Client: The target is human KCNIP1, a modulator of A-type potassium channels. What is the site like?

Consultant: It is a mostly helical, hydrophobic surface with charged residues at its margins.

Client: The target sequence is: MGAVMGTFSSLQTKQRRPSKDIAWWYYQYQRDKIEDELEMTMVCHRPEGLEQLEAQTNFTKRELQVLYRGFKNECPSGVVNEDTFKQIYAQFFPHGDASTYAHYLFNAFDTTQTGSVKFEDFVTALSILLRGTVHEKLRWTFNLYDINKDGYINKEEMMDIVKAIYDMMGKYTYPVLKEDTPRQHVDVFFQKMDKNKDGIVTLDEFLESCQEDDNIMRSLQLFQNVM

The starting minibinder, 87 residues long, is: SAKEKFEKLKKEVKEIEDEYEKEIEEKRKEKGGSEKEIDNLIGKLYIFRFVYLPLLITAAILYFLYEKGLRERERERERERERERER

The two are predicted to dock like this:
Amino acid sequence: MGAVMGTFSSLQTKQRRPSKDIAWWYYQYQRDKIEDELEMTMVCHRPEGLEQLEAQTNFTKRELQVLYRGFKNECPSGVVNEDTFKQIYAQFFPHGDASTYAHYLFNAFDTTQTGSVKFEDFVTALSILLRGTVHEKLRWTFNLYDINKDGYINKEEMMDIVKAIYDMMGKYTYPVLKEDTPRQHVDVFFQKMDKNKDGIVTLDEFLESCQEDDNIMRSLQLFQNVM
Amino acid sequence: SAKEKFEKLKKEVKEIEDEYEKEIEEKRKEKGGSEKEIDNLIGKLYIFRFVYLPLLITAAILYFLYEKGLRERERERERERERERER
Repeated sequence: MGAVMGTFSSLQTKQRRPSKDIAWWYYQYQRDKIEDELEMTMVCHRPEGLEQLEAQTNFTKRELQVLYRGFKNECPSGVVNEDTFKQIYAQFFPHGDASTYAHYLFNAFDTTQTGSVKFEDFVTALSILLRGTVHEKLRWTFNLYDINKDGYINKEEMMDIVKAIYDMMGKYTYPVLKEDTPRQHVDVFFQKMDKNKDGIVTLDEFLESCQEDDNIMRSLQLFQNVM
Repeated sequence: SAKEKFEKLKKEVKEIEDEYEKEIEEKRKEKGGSEKEIDNLIGKLYIFRFVYLPLLITAAILYFLYEKGLRERERERERERERERER
């Protein structure tokens, strides 16, 4: 980095050209590539276990370093708590109340039940949800609904999550919804998923129901170009 | 921006929900329409909503953090370039 003034003089003279022509884009690309390579070696921009995280997730080292910068900015303590999720979701759903949903989402990310979500936990879940196989994505979603972690979804757990989602999305949601009928909607949903009518939904029943519907499969592909 | 990407995704989900809601409404208008068919369509709509919404909501976190990370990286690079010019 230090003694690049002579070389940079050649590169920096391209900054005087008018408009964003091809030479300007090439210059930006080369500068970014050099800065990426330098930053890859800097300890302050590398999370602990970066190589292991790249091997365990579907994110590149560059993507992980960008995510780590965002994570440190939002979570200077190195951990995520419930209020962190709530504050983020308030920015996307400003007219609703995300308190209850943020609680359930935090519990889904806190797989070891330590009361804190570290960067590793965070990117592992995000990797599954965004770039995982269909089966991995559906399994994660099932585990979100399984509030008491007994391996089954009962009607009350489903109701709790449904209410939390509606509370977060607010009054601008669905025309078929009535505030006094969320039970009716959960009953219809549960009736379709509970194939053997034993009052619970297993992972296999959940997967079967979701895979029968082409719209669900299509929607799972919408996340492929998030980044 | 992260909010623009999230709004585009919400719009695409809404279009799918509208297809379900349109089909449900058409079945309700049919004389002698099957209540069982209507209940089945409503069930599919709610399976779609409850599978997809957690994914959409989690994508908001990724969009937010990635955008923050990009902004912080650019701030750091600009500060470093300025230090190099002053030396």

Consultant: All structures and binding effects here are inferred by computation, not observed. Each round edits the parent sequence, the best binder so far.

Client: What do Y52->I/A59->K in helix 2 do?

Consultant: Predicted binding is essentially unchanged. Isoleucine keeps tyrosine's contacts with target S219 and F223. Lysine adds target L130 and hydrogen bonds to the F223 and N225 backbones, without net benefit for the pair.

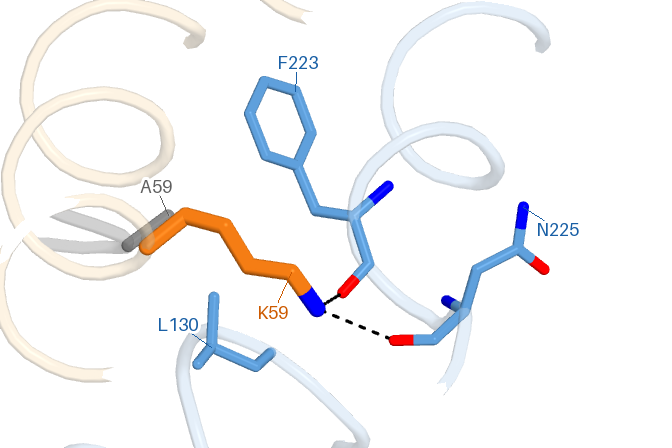
A59->K, old side chain gray and new orange, with target L130, F223 and N225 in blue. The close-ups each come from a single predicted structure, whose polar contacts are dashed; the description keeps to bonds found in a majority of the models.

Client: And E17->D/F50->Y, one in each helix?

Consultant: Again, predicted binding is about the same. D17 picks up target Y174, while Y50 hydrogen-bonds to target H185. The binder shifts, however, and helix 1 loses some packing, which may offset those gains.

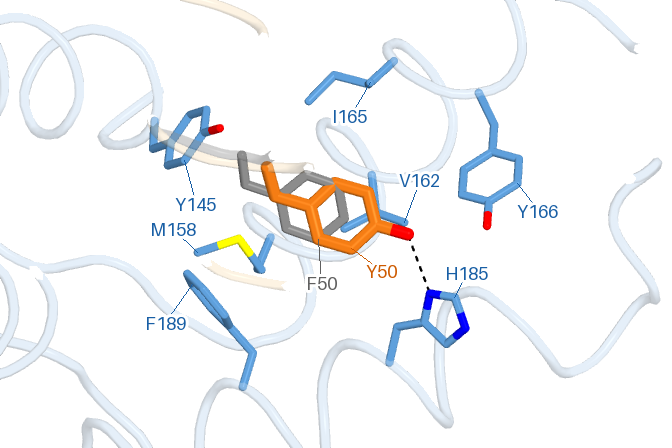
F50->Y with target Y145, V162, Y166 and H185.

Client: What about D39->E in helix 2?

Consultant: Predicted binding is reduced. Aspartate only grazes target V188 and K192, and glutamate makes no lasting contact, so the local contacts offer little explanation.

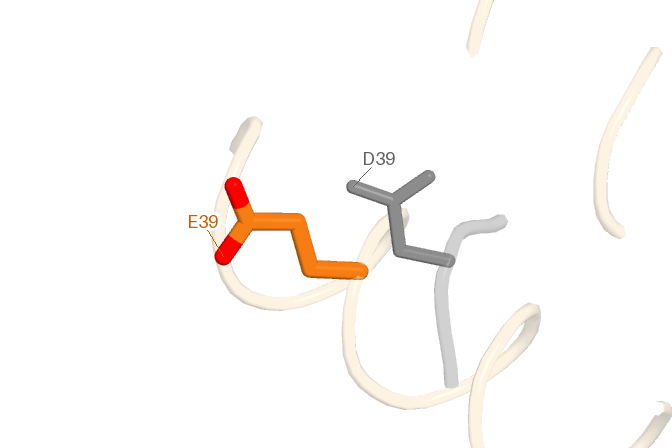
D39->E, with no target residue near enough to show.

Client: How do P54->V/A60->F fare?

Consultant: Predicted binding is greatly reduced. In the parent sequence, these small mid-helix residues rest against target L144 and F92 respectively. The variant cannot be placed reliably, so crowding or altered helix shape is only a guess, and neither edit can be singled out.

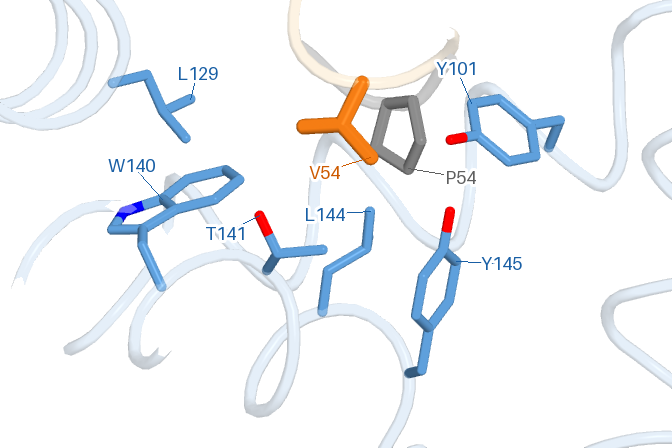
P54->V with target L129, T141, L144 and Y145.

Client: What follows from L55->V/R81->E?

Consultant: Predicted binding is probably reduced. Position 55 still meets target L129 and F223, while position 81, near the binder's end, has no stable partner either way. The shorter valine may fill its hydrophobic patch less well.

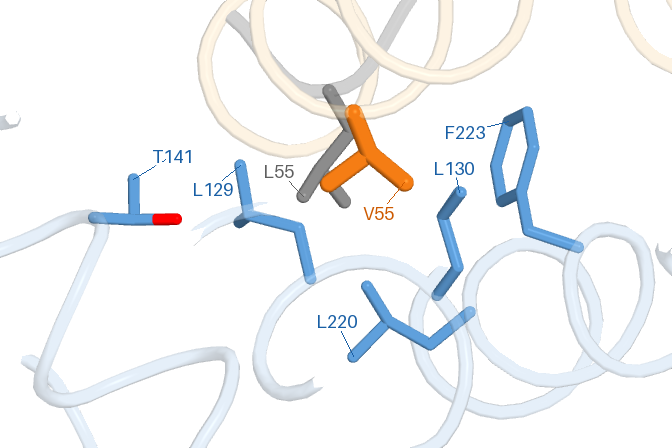
L55->V with target L129, L220 and F223.

Client: And L56->F/L62->Y?

Consultant: These probably reduce predicted binding too. Position 56 trades target F223 for Y26. Y62 keeps leucine's partners and hydrogen-bonds to the target M227 backbone, but the binder moves and its F6 leaves target F92. The larger rings may be hard to accommodate.

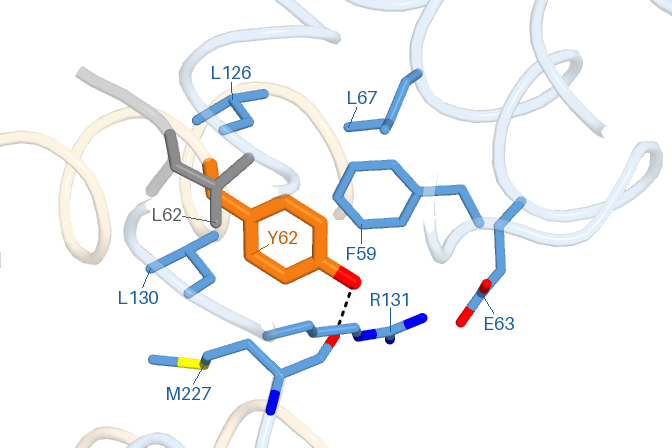
L62->Y with target F59, L67, L126, L130 and M227.

Client: Does N40->Q, early in helix 2, matter?

Consultant: It leaves predicted binding roughly unchanged. Asparagine's hydrogen bond to target K192 disappears and glutamine finds no regular partner, suggesting that bond is dispensable.

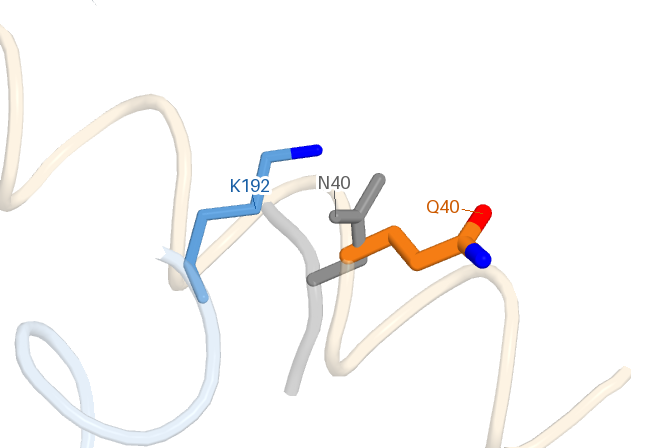
N40->Q with target K192.

Client: What happens with D39->E/I57->L/A59->K?

Consultant: Predicted binding is improved, and this becomes the parent sequence. E39 touches target V188. L57 retains isoleucine's largely aromatic surroundings, adds target L105 and makes a backbone hydrogen bond to target Y89. K59 reaches the backbones of target N225 and V226. Since D39->E and A59->K bring no gain in earlier rounds, leucine's shape is a plausible cause, though no variant isolates it.

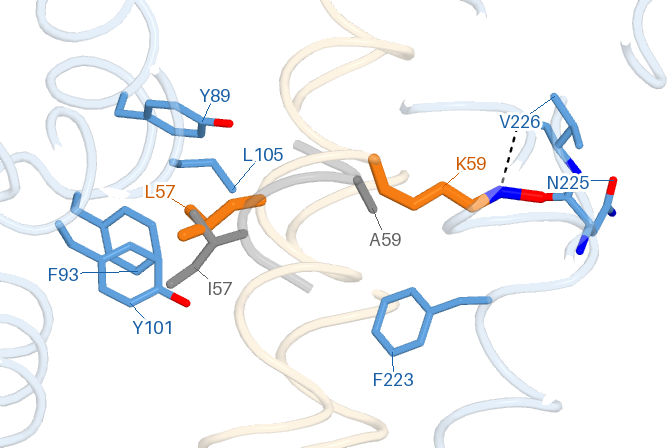
I57->L/A59->K with target Y89, L105, F223, N225 and V226.

Client: How about L62->V/F64->Y, further along helix 2?

Consultant: The pair reduces predicted binding. Valine loses leucine's reach to target F59, L67 and M227. Y64 hydrogen-bonds to target E74 and Q91, but binder K68 stops packing against E74. Either edit, or their combination, could be responsible.

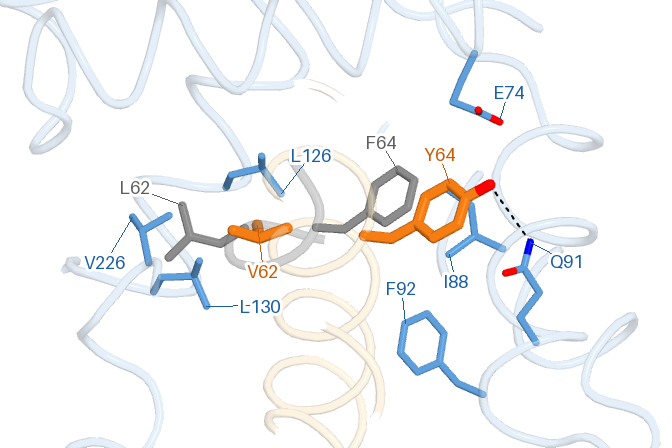
L62->V/F64->Y with target E74, Q91, L126 and V226.

Client: And I47->W?

Consultant: Predicted binding is sharply reduced. Isoleucine sits among target F189, M193, C210 and I216. Tryptophan also reaches target F206 and S209, but helix 1 loses contacts with target D213, L222 and F223. Its bulk may disturb the surrounding fit.

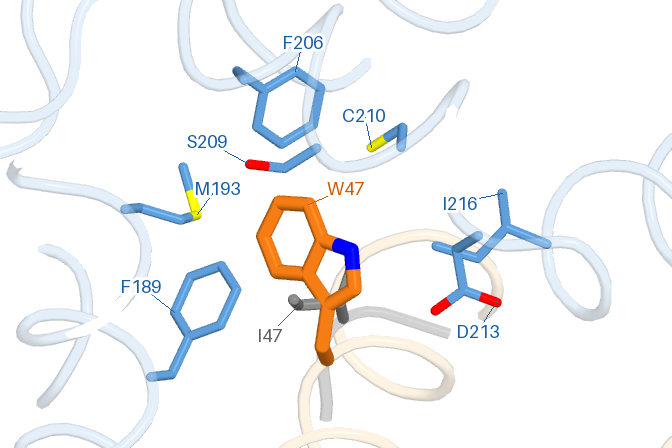
I47->W with target F189, M193, F206, C210 and I216.

Client: What about its neighbor, F48->N?

Consultant: This improves predicted binding and joins the parent sequence. Phenylalanine lies against target N215, I216 and S219. Asparagine keeps the I216 contact and hydrogen-bonds to S219 and the N215 backbone, so a small amide seems better suited to this partly polar patch.

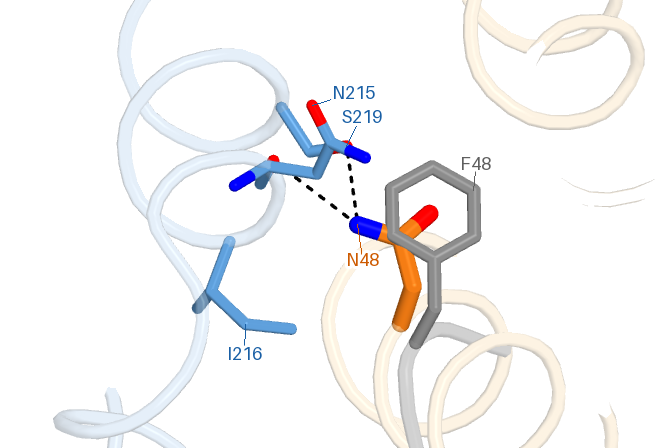
F48->N with target N215, I216 and S219.

Client: What comes of Y46->E/F64->Y/L65->F?

Consultant: Predicted binding stays about level. E46 gives up tyrosine's packing against target V162, Y174 and F189 but hydrogen-bonds to H185. Y64 hydrogen-bonds to target E74, and F65 adds target G70, C75 and I88. Gains and losses may cancel.

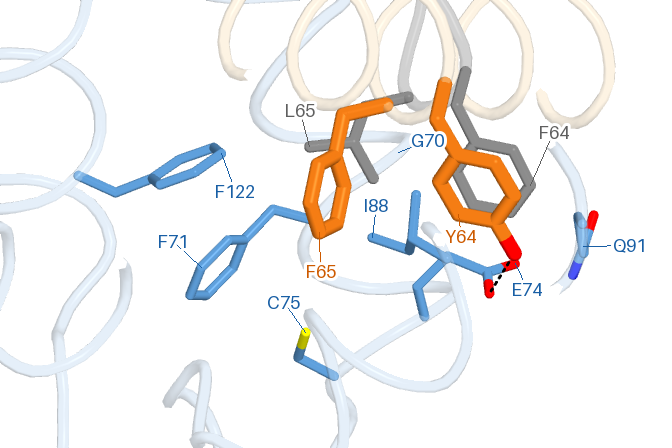
F64->Y/L65->F with target F71, E74, I88 and F122.

Client: And F50->Y/L62->V?

Consultant: Predicted binding is slightly improved, so both edits carry forward. Y50 exchanges some hydrophobic packing for a hydrogen bond to target H185, keeping its backbone bond to target Y145. V62 leaves target F59 and L67 but meets L130. Each edit appears in an earlier pair that gives no gain, so the surrounding sequence seems to matter.

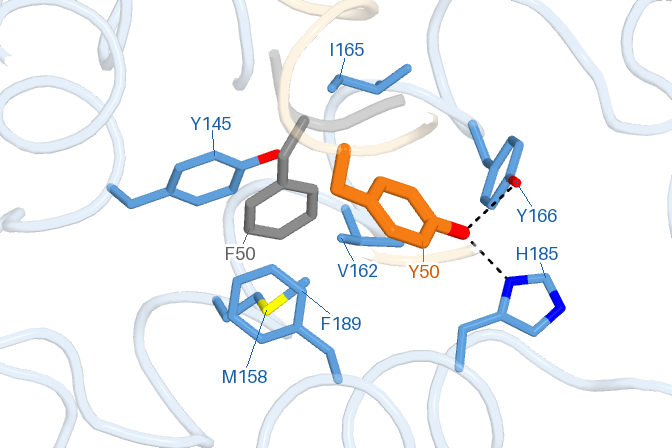
F50->Y with target Y145, V162, H185 and F189.

Client: What do Y20->K/Y66->I do?

Consultant: Predicted binding is effectively unchanged. Position 20, in helix 1, only brushes target D213 and N215 either way. I66 keeps target V66, L67 and M227 as partners, suggesting the ring is unnecessary.

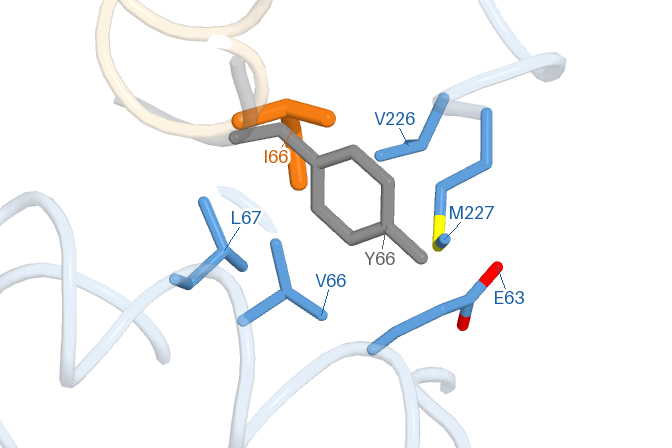
Y66->I with target V66, L67, V226 and M227.

Client: Which design ranks highest overall?

Consultant: The one carrying D39->E/F48->N/F50->Y/I57->L/A59->K/L62->V, whose predicted binding is greatly improved over the start: SAKEKFEKLKKEVKEIEDEYEKEIEEKRKEKGGSEKEIENLIGKLYINRYVYLPLLLTKAIVYFLYEKGLRERERERERERERERER

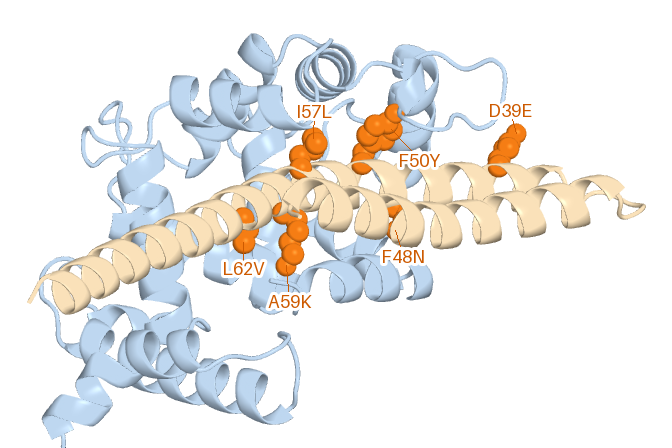
The final complex, target pale blue and binder pale orange, with side chains differing from the start as orange spheres.

Client: So what does this target want from a binder?

Consultant: The predictions favor a hydrophobic face on helix 2, with aliphatic side chains at binder 47, 51, 55, 57, 61 and 62, and F64 joining helix 1's F6 against target F92. They favor hydrogen bonding beside that face, most clearly from N48 to target S219. Y50 near target H185 and K59 near the target's tail have support only in combinations. At the margins, binder E19, K68, R73 and E76 form modelled salt bridges with target R218, E74, D36 and R69 respectively, though no round tests them.

The predictions disfavor tryptophan at 47, P54->V/A60->F, L62->V/F64->Y and D39->E alone, and probably L55->V/R81->E and L56->F/L62->Y. Overall, they favor matching local size and polarity over simply adding bulk.